Edits to an antibody Fv directed at a DUF960 protein

The starting design was an antibody Fv modelled against a DUF960 domain-containing protein from Eubacteriales, lying across several of the target's strands and the adjoining loops. All structures and effects described here came from computation, and none from experiment.

Target sequence: MFDKTKYLTRGVQEQLTIPLQRALWEMIDLLTIEKDYLQIFELTQISESQIHILHRQEVPGFSSELSIHGNLQKEKLKIYVIDDGDYSTMLLAEEY

Starting design: VH: QITLKESGPTLVKPTQTLTLTCTVSGFSRTKYEIHWIRQPPGKALEWLGVIRRNDKIYYNAAFMSRLTITKDNSKNQVVLTMNNMDPVDTATYYCARMDPIDPSKYYWGQGTLVTVSS VL: DIQMTQSPSSLSASVGDRVTITCKASQDIYDDLAWYQQKPGKAPKLLIYDADKRATGVPDRFSGSGYGTDFTFTISSLQPEDIATYFCQQYFSYPYTFGQGTKLEIK

In silico complex, binder last:
């Protein structure tokens, strides 16, 4: 899962910097448990230079939190990464 | 149109096995999760189990010793089997498509009342 | 299992009143909470998902709020057709669990 062609939407391109996009993909790759087809990221701007990231999946249950340097254009942002077998897509939850 | 329809017996005797069929239309079952939920008269809904889009099946632990969920993808059907029925199992049984990506598009069947009595 | 505790169990109000129903989860479910309306003999109808988002076609008078463990459902101006049972559902983890419901009646 998440090992084939990777797509992202226009909304992701506009709202997330390339380093932040790479960080989210890397968090999925670093999972040691079985990956669910839906990966959920909740991003929150917690200071002028820090973004809090909540990464979770439903089955098997997993959640992890970390903070990184960066700036969001919005105070909060929900991101889905969905594996459809032949490809994976990163999108804003609002675009679904 | 997306529809789900539960079919099977409406009356079952104690100790018998209940078999309910969920027939889906307007979508391919293999691309979505199908959940089984029941509601005893005047009581809260109870989640029974799910078949996920990767065909993995999960049961509520409270029922898993008596439940089997199976599929027939050629007929777009999901089947619930519940052994050793008891009068407390009297409920309306639903199948539902619940989409964790877009929960605004939950689709429920109309439900079927199953009465368990002598 | 995540328990969903709903309050009140029943409620009587007049047309035009503001109605508030609460739901408390036994552990953090983030925003994975739905509110349903159910009329006798009918399947549940989804009103609110992700704690605060209205489902398609749901009137503006229905709203939700909350995050984590404490959630609120509000009808801003009660209408005669809103007579029903209302309940919450968590979809954070299996088994999915439901509140016991609030029976809403019009005076």
């Amino acid at each position: 899962m998440f090992d084939k062609t990777k797509y992202l939407t226009r909304g992701v391109q506009e709202q997330l910097t390339i380093p932040l996009q790479r960080a989210l993909w890397e968090m999925i790759d670093l999972l040691t448990i079985e990956k669910d087809y839906l990966q959920i990221f909740e991003l929150t701007q917690i200071s002028e230079s820090q973004i809090h990231i909540l990464h979770r999946q439903e089955v098997p249950g997993f959640s992890s939190e970390l903070s990184i340097h960066g700036n969001l254009q919005k105070e909060k942002l929900k991101i889905y990464v969905i594996d459809d077998g032949d490809y994976s897509t990163m999108l804003l939850a609002e675009e679904y | 149109q997306i529809t789900l329809k539960e079919s099977g017996p409406t009356l079952v005797k104690p100790t018998q096995t209940l078999t309910l069929t969920c027939t889906v239309s307007g979508f391919s079952r293999t691309k979505y999760e199908i959940h089984w939920i029941r509601q005893p008269p005047g009581k809260a809904l109870e989640w029974l189990g799910v078949i996920r889009r990767n065909d993995k099946i999960y049961y509520n632990a409270a029922f898993m010793s008596r439940l089997t969920i199976t599929k027939d993808n050629s007929k777009n059907q999901v089947v619930l089997t519940m052994n050793n029925m008891d009068p407390v199992d009297t409920a309306t049984y639903y199948c539902a498509r619940m989409d964790p990506i877009d929960p605004s598009k939950y689709y429920w069947g109309q439900g079927t009342l199953v009465t368990v009595s002598s | 299992d995540i328990q969903m505790t709903q309050s009140p169990s029943s409620l009587s109000a007049s047309v035009g009143d503001r109605v508030t129903i609460t739901c408390k989860a036994s552990q953090d479910i983030y925003d994975d909470l739905a509110w349903y309306q159910q009329k006798p003999g009918k399947a549940p109808k989804l009103l609110i998902y992700d704690a605060d988002k209205r489902a398609t076609g749901v009137p503006d008078r229905f709203s939700g709020s909350g995050y984590g463990t404490d959630f609120t459902f509000t009808i801003s101006s009660l209408q005669p057709e809103d007579i029903a049972t209302y309940f919450c559902q968590q979809y954070f983890s299996y088994p999915y669990t439901f509140g016991q419901g609030t029976k809403l009646e019009i005076k």

Residues are numbered sequentially along each chain. In CDR-H2, heavy-chain R52, R53 and K56 formed salt bridges with the target's acidic loop residues E34, D36, E58 and D84. CDR-H3 rested on a largely hydrophobic patch comprising target Y37, L38, Y80, I82 and Y96. Light-chain D31, D32 and D50 met the target's basic R56 and K78, while light-chain Y94 and Y96 lay against target E58.

The first trial made heavy-chain D102R in CDR-H3, and the variant was predicted to bind more strongly than the start. Arginine kept the aspartate's packing against target Y96 and added a hydrogen bond to it. Removing a negative charge near the target's acidic C-terminal end may have mattered more than that bond. The variant became the working design.

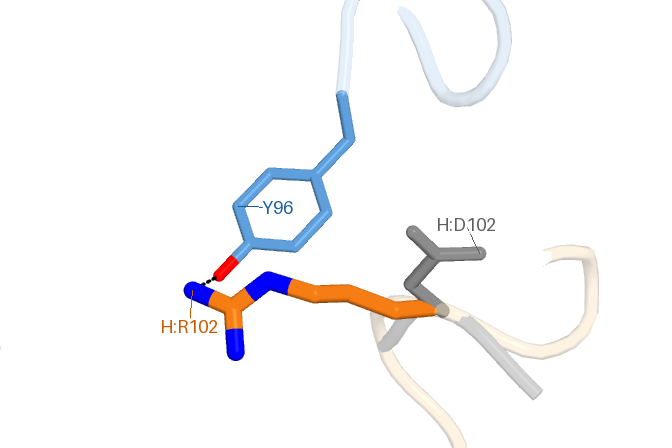
Heavy-chain D102R beside target Y96, with the old side chain in gray, the new one in orange and the target in blue. Dashes in these pictures mark polar contacts in a single prediction; the text follows the consensus of the predictions, so the two can differ.

Carrying heavy-chain E33N/P100K, in CDR-H1 and CDR-H3, the Fv was expected to be a stronger binder than the working design. Asparagine preserved a hydrogen bond to target Y37 while removing an acid close to target E58. Lysine packed against target L38 and formed a salt bridge with E58, both of which proline had only grazed, although it also approached target R56. Either edit could have improved the charge match around E58, and both were kept.

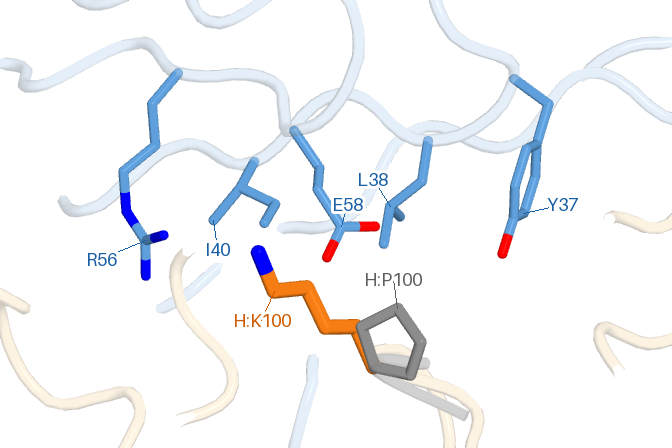
Heavy-chain P100K with target Y37, L38, I40, R56 and E58.

With heavy-chain N33E/R102N, predicted binding was about level with the working design. The restored glutamate still bonded to target Y37, and asparagine lay against target Y96 as arginine had. This hinted that the lysine had contributed more to the preceding gain, although the paired edits could have offset each other. Neither was kept.

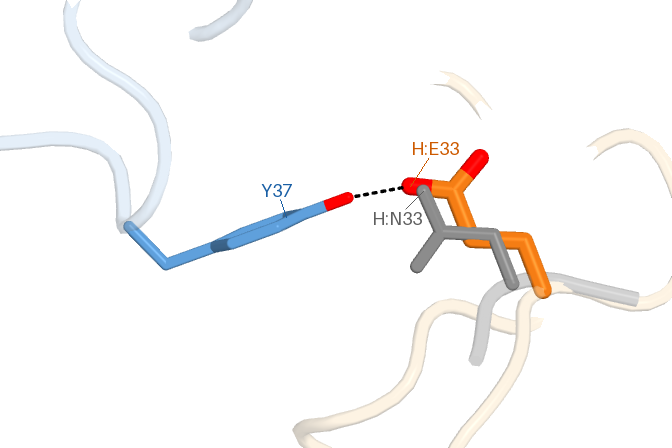
Heavy-chain N33E beside target Y37.

In the heavy-chain N54D/D99G/I101P variant, modelled recognition of the target was better. Neither the aspartate in CDR-H2 nor the glycine in CDR-H3 made a lasting contact. Proline retained the isoleucine's packing against target L38 and Y80, giving up I82 for Y37 and Y96. The backbone at heavy-chain K100 and R102 gained hydrogen bonds to target Y37 and Y80, respectively. Flexible glycine and rigid proline may have reshaped the loop, but no edit was isolated. All three entered the working design.

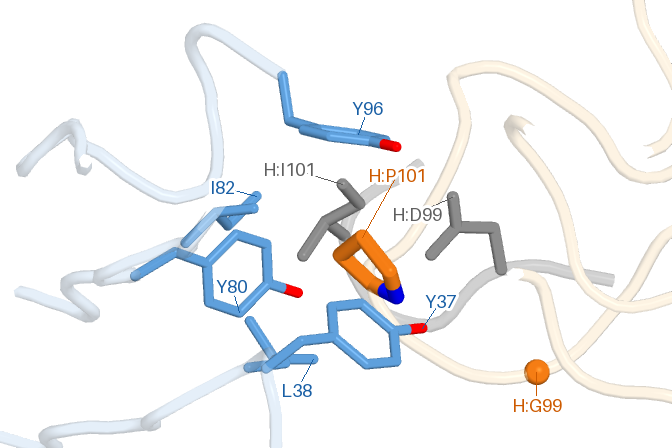
Heavy-chain D99G/I101P with target Y37, L38, Y80, I82 and Y96.

Heavy-chain R102K combined with light-chain Y94N/Y96K was predicted to bind less strongly than the working design. In CDR-L3, asparagine lost most of the tyrosine's packing against target E58 and V59, and lysine replaced a hydrogen bond to E58 with a salt bridge. Heavy-chain R52 and K100 lost their own bridges to that glutamate, suggesting competition for it. Heavy-chain residue 102 shifted from target Y80 and A93 to target Y96. The edits were discarded.

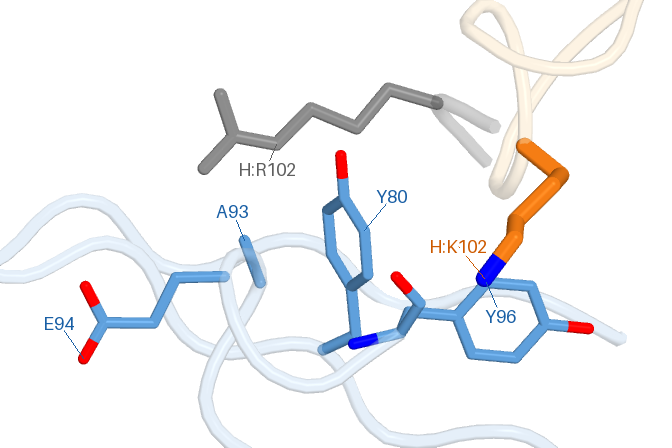
Heavy-chain R102K with target Y80, A93, E94 and Y96.

Carrying light-chain D31K in CDR-L1, the Fv was expected to be a weaker binder than the working design. The aspartate had bridged target R56 and K78 despite lying near E42. Lysine paired with E42 but surrendered both original bridges, apparently a poor exchange, and the aspartate stayed.

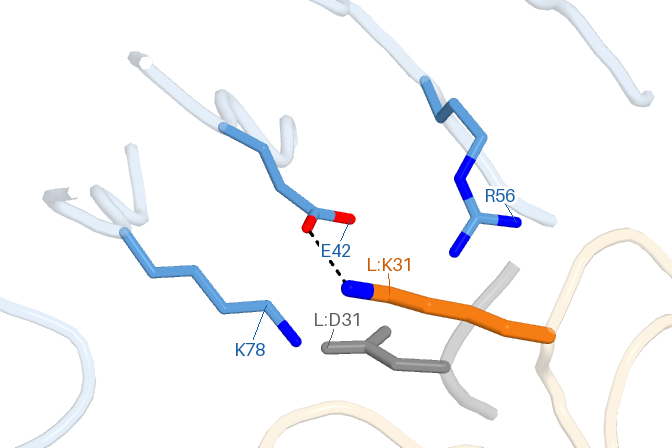
Light-chain D31K among target E42, R56 and K78.

Heavy-chain R102Y left computed binding essentially flat. Arginine had rested against target Y80 and A93, with a backbone hydrogen bond to Y80, whereas tyrosine found no stable partner. Those contacts therefore seemed dispensable, and the working design was unchanged.

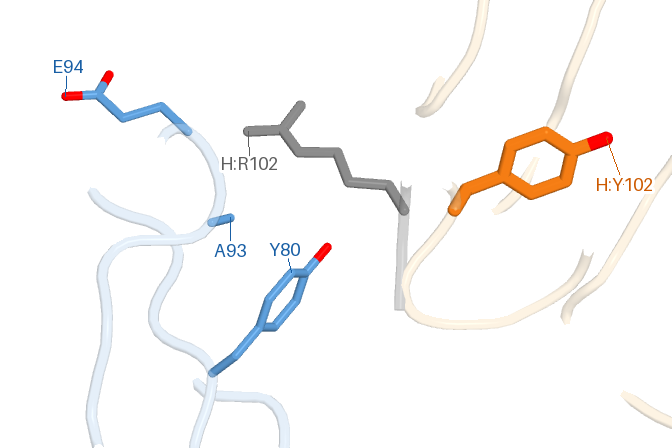
Heavy-chain R102Y with target Y80, A93 and E94.

In the heavy-chain R53K variant, predicted recognition was poorer. Like arginine, lysine at this CDR-H2 position packed against target Y37 and bridged to D84, so its own contacts did not explain the decline. Arginine's flat guanidinium group may suit the ring and the carboxylate better, and the backbone bond from heavy-chain R102 to target Y80 was also lost. Arginine was retained.

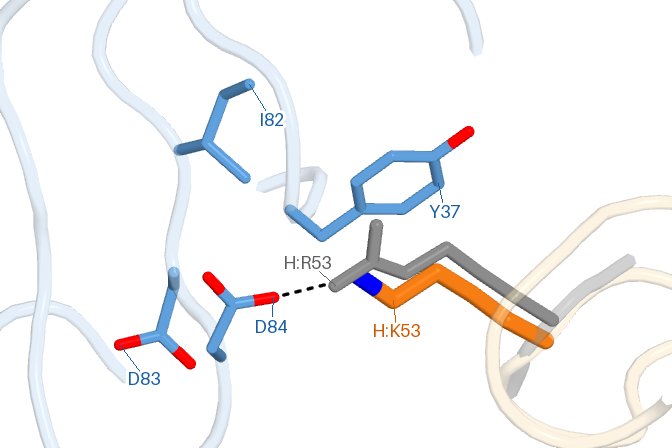
Heavy-chain R53K with target Y37, I82, D83 and D84.

Heavy-chain R102S together with light-chain F92E was computed to bind about as strongly as the working design. Serine lay against target Y96 instead of Y80 and A93. In CDR-L3, phenylalanine had only brushed target R56 and E58, and glutamate merely skirted E58. Both positions appeared tolerant, and neither edit was adopted.

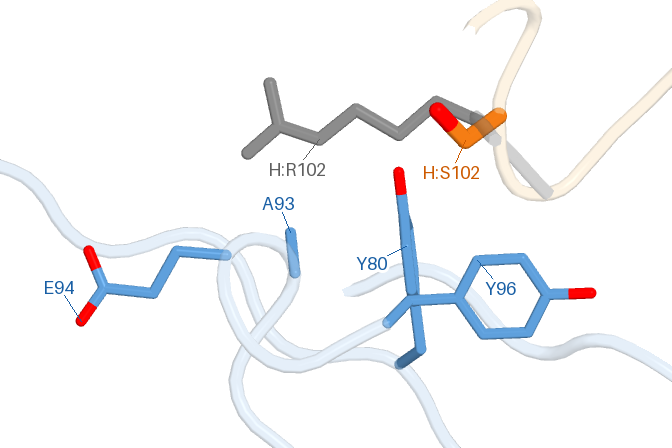
Heavy-chain R102S with target Y80, A93, E94 and Y96.

Bearing heavy-chain R52G and light-chain F92T, the Fv was predicted to be a weaker binder. Glycine removed the CDR-H2 arginine's salt bridges to target D36 and E58 and its packing against V59. Threonine, like the phenylalanine before it, hardly reached the target. The missing arginine was thus the likelier cause, though it was not tested alone, and the pair was dropped.

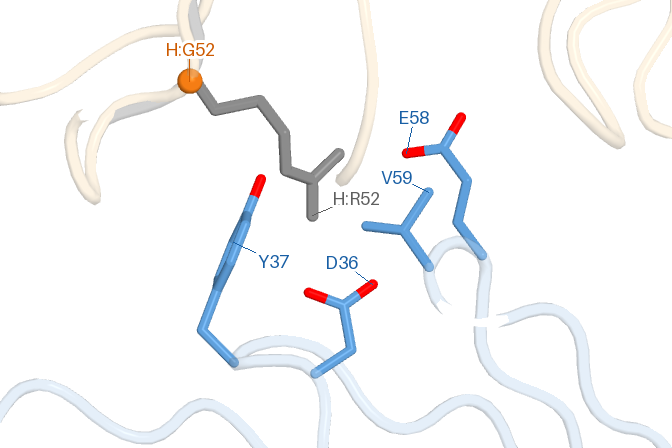
Heavy-chain R52G with target D36, Y37, E58 and V59.

With heavy-chain K100I/P103Q in CDR-H3, modelled binding fell below that of the working design. Isoleucine packed against target L38 and E58, but the salt bridge to E58, the contact with I40 and the backbone bond to Y37 disappeared. Glutamine made no persistent contact where proline had grazed target Y96. Lost charge pairing or a looser loop could account for the result, and neither edit was kept.

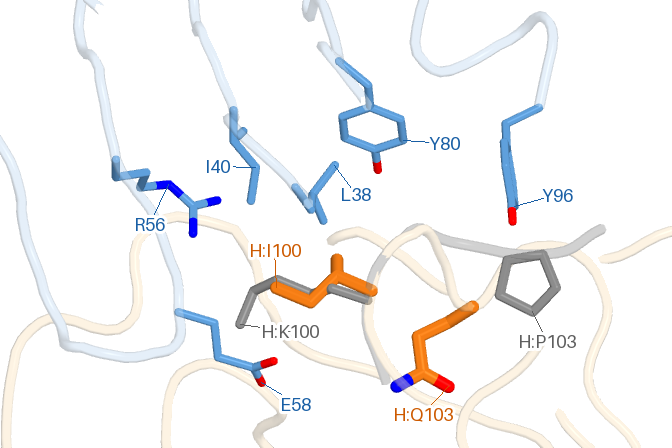
Heavy-chain K100I/P103Q with target L38, I40, R56, E58, Y80 and Y96.

In the heavy-chain R102Q variant, computed recognition was about the same. Glutamine gave up the contacts with target Y80 and A93 and only skimmed target Y96. This supported the inference that the first trial's gain came from removing aspartate. The working design kept its arginine.

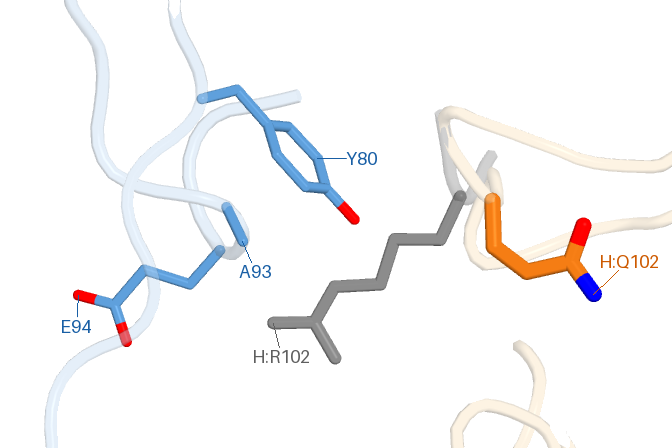
Heavy-chain R102Q with target Y80, A93 and E94.

Heavy-chain Y32L/R53L with light-chain Y30E was predicted to bind far less strongly than the working design. Heavy-chain L53 still lay against target Y37 but could not bridge to D84, and heavy-chain L32 lost a marginal CDR-H1 contact with target Y96. In CDR-L1, glutamate exchanged packing against target L54 and R56 for a salt bridge to R56 and a hydrogen bond to S63. Heavy-chain R52 also released target E58 and V59. The new polar contacts apparently could not offset these losses, and the edits were rejected.

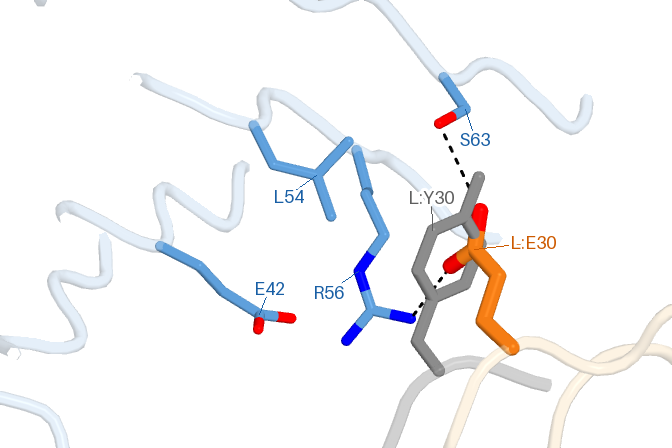
Light-chain Y30E with target E42, L54, R56 and S63.

Carrying heavy-chain P101L, the Fv was expected to be a weaker binder. Leucine covered much the same hydrophobic patch, reaching target I82 in place of Y37. Neighbouring heavy-chain K100 lost its packing against target L38, and its backbone bond moved from target Y37 to Y80. Proline, which was retained, may therefore have mattered for the shape it imposed on CDR-H3.

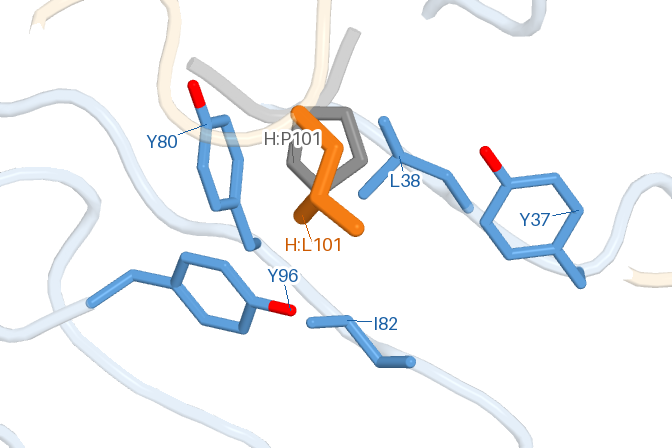
Heavy-chain P101L with target Y37, L38, Y80, I82 and Y96.

With heavy-chain R53Y/Y58R and light-chain D32Y, predicted binding dropped sharply. In CDR-H2, the new tyrosine kept contact with target Y37 but lost the bridge to D84, while the new arginine still packed against target V59. The CDR-L1 tyrosine traded a salt bridge with target R56 for contacts with E42 and K78. Losing charge pairs on both chains plausibly contributed, and the working design stood.

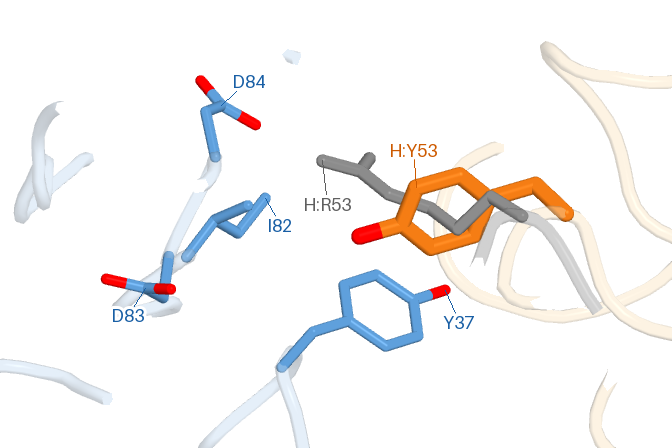
Heavy-chain R53Y with target Y37, I82, D83 and D84.

In the variant combining heavy-chain Y32F/P101M with light-chain Y30I, modelled recognition was poorer. Phenylalanine settled against target Y96, methionine added target I82 to the proline's contacts, and isoleucine kept those with target L54 and R56. However, heavy-chain K100 lost its hold on target Y37, L38 and E58. This again suggested that replacing the proline disturbed its neighbour, although the edits were not separated. None was carried forward.

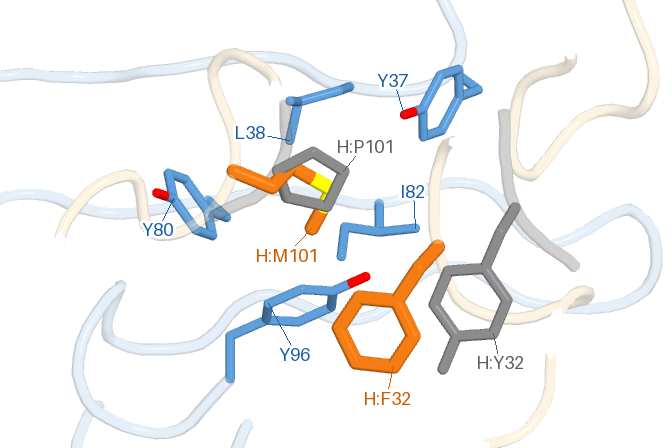
Heavy-chain Y32F/P101M with target Y37, L38, Y80, I82 and Y96.

The light-chain D31L/Y94W variant was computed to bind much less strongly than the working design. Leucine made a backbone hydrogen bond to target E42 but forfeited the bridges to R56 and K78, and tryptophan lay against target E58 without the tyrosine's contact with V59. The CDR-H3 backbone bonds to target Y37 and Y80 also vanished, suggesting a disturbance across the interface. Both edits were discarded.

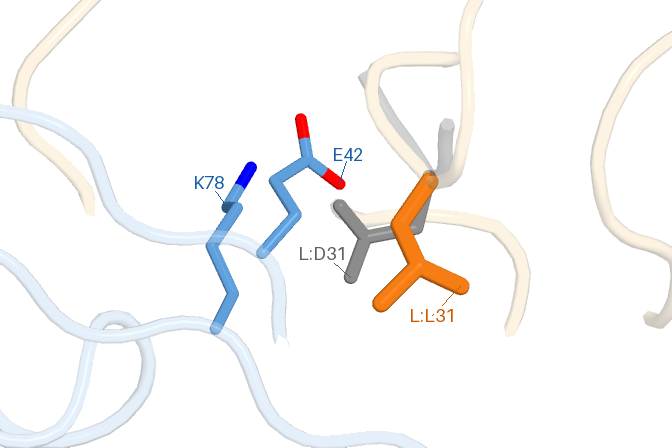
Light-chain D31L with target E42 and K78, the old binder being laid onto the new pose.

Carrying heavy-chain R53V, the Fv was predicted to be a weaker binder than the working design. Valine preserved packing against target Y37 but could not pair with D84, and the same CDR-H3 backbone bonds were lost. Every replacement at this position had kept contact with Y37, so that packing alone appeared insufficient. The edit was not kept.

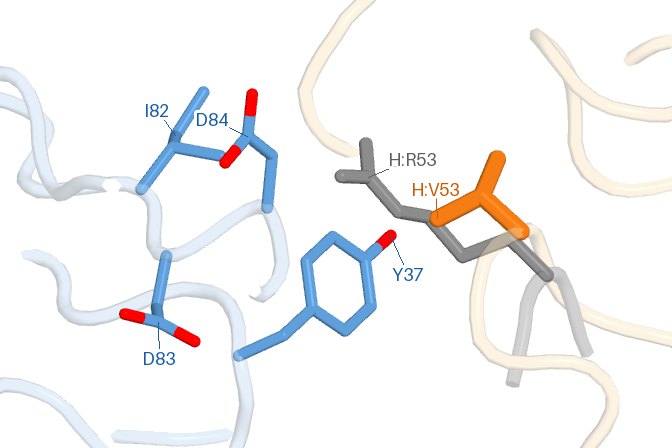
Heavy-chain R53V with target Y37, I82, D83 and D84.

The best design overall was the one reached in the fourth trial, carrying heavy-chain E33N/N54D/D99G/P100K/I101P/D102R with an unchanged light chain. It was predicted to bind far better than the start, and its interface was modelled with confidence.

Final design: VH: QITLKESGPTLVKPTQTLTLTCTVSGFSRTKYNIHWIRQPPGKALEWLGVIRRDDKIYYNAAFMSRLTITKDNSKNQVVLTMNNMDPVDTATYYCARMGKPRPSKYYWGQGTLVTVSS VL: DIQMTQSPSSLSASVGDRVTITCKASQDIYDDLAWYQQKPGKAPKLLIYDADKRATGVPDRFSGSGYGTDFTFTISSLQPEDIATYFCQQYFSYPYTFGQGTKLEIK

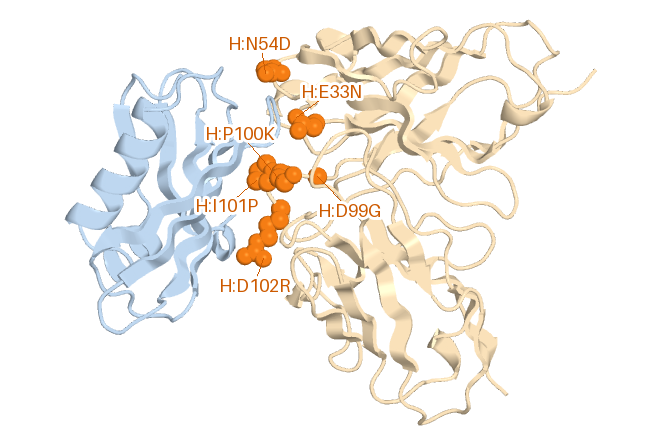
The final complex, with the target in pale blue, the binder in pale orange and the side chains that differ from the start as orange spheres.

Taken together, the predictions favored a binder that matched the charges on either side of the target's hydrophobic patch. The acidic loops were best met by arginine at heavy-chain 53, facing target Y37 and D84, where even lysine fell short. Combined edits also pointed to arginine at heavy-chain 52, facing target D36 and E58, and lysine at heavy-chain 100, facing E58. Target R56 and K78 called for acidic partners, most clearly light-chain D31 and probably D32. On the patch itself, the models preferred proline at heavy-chain 101, in a loop whose backbone could bond to target Y37 and Y80. Light-chain Y30, Y94 and Y96 appeared worth keeping, although none was edited alone, while heavy-chain 102 accepted arginine or several neutral side chains. The predictions argued against aspartate at that position, larger hydrophobic residues in place of the proline, and trading established salt bridges for packing.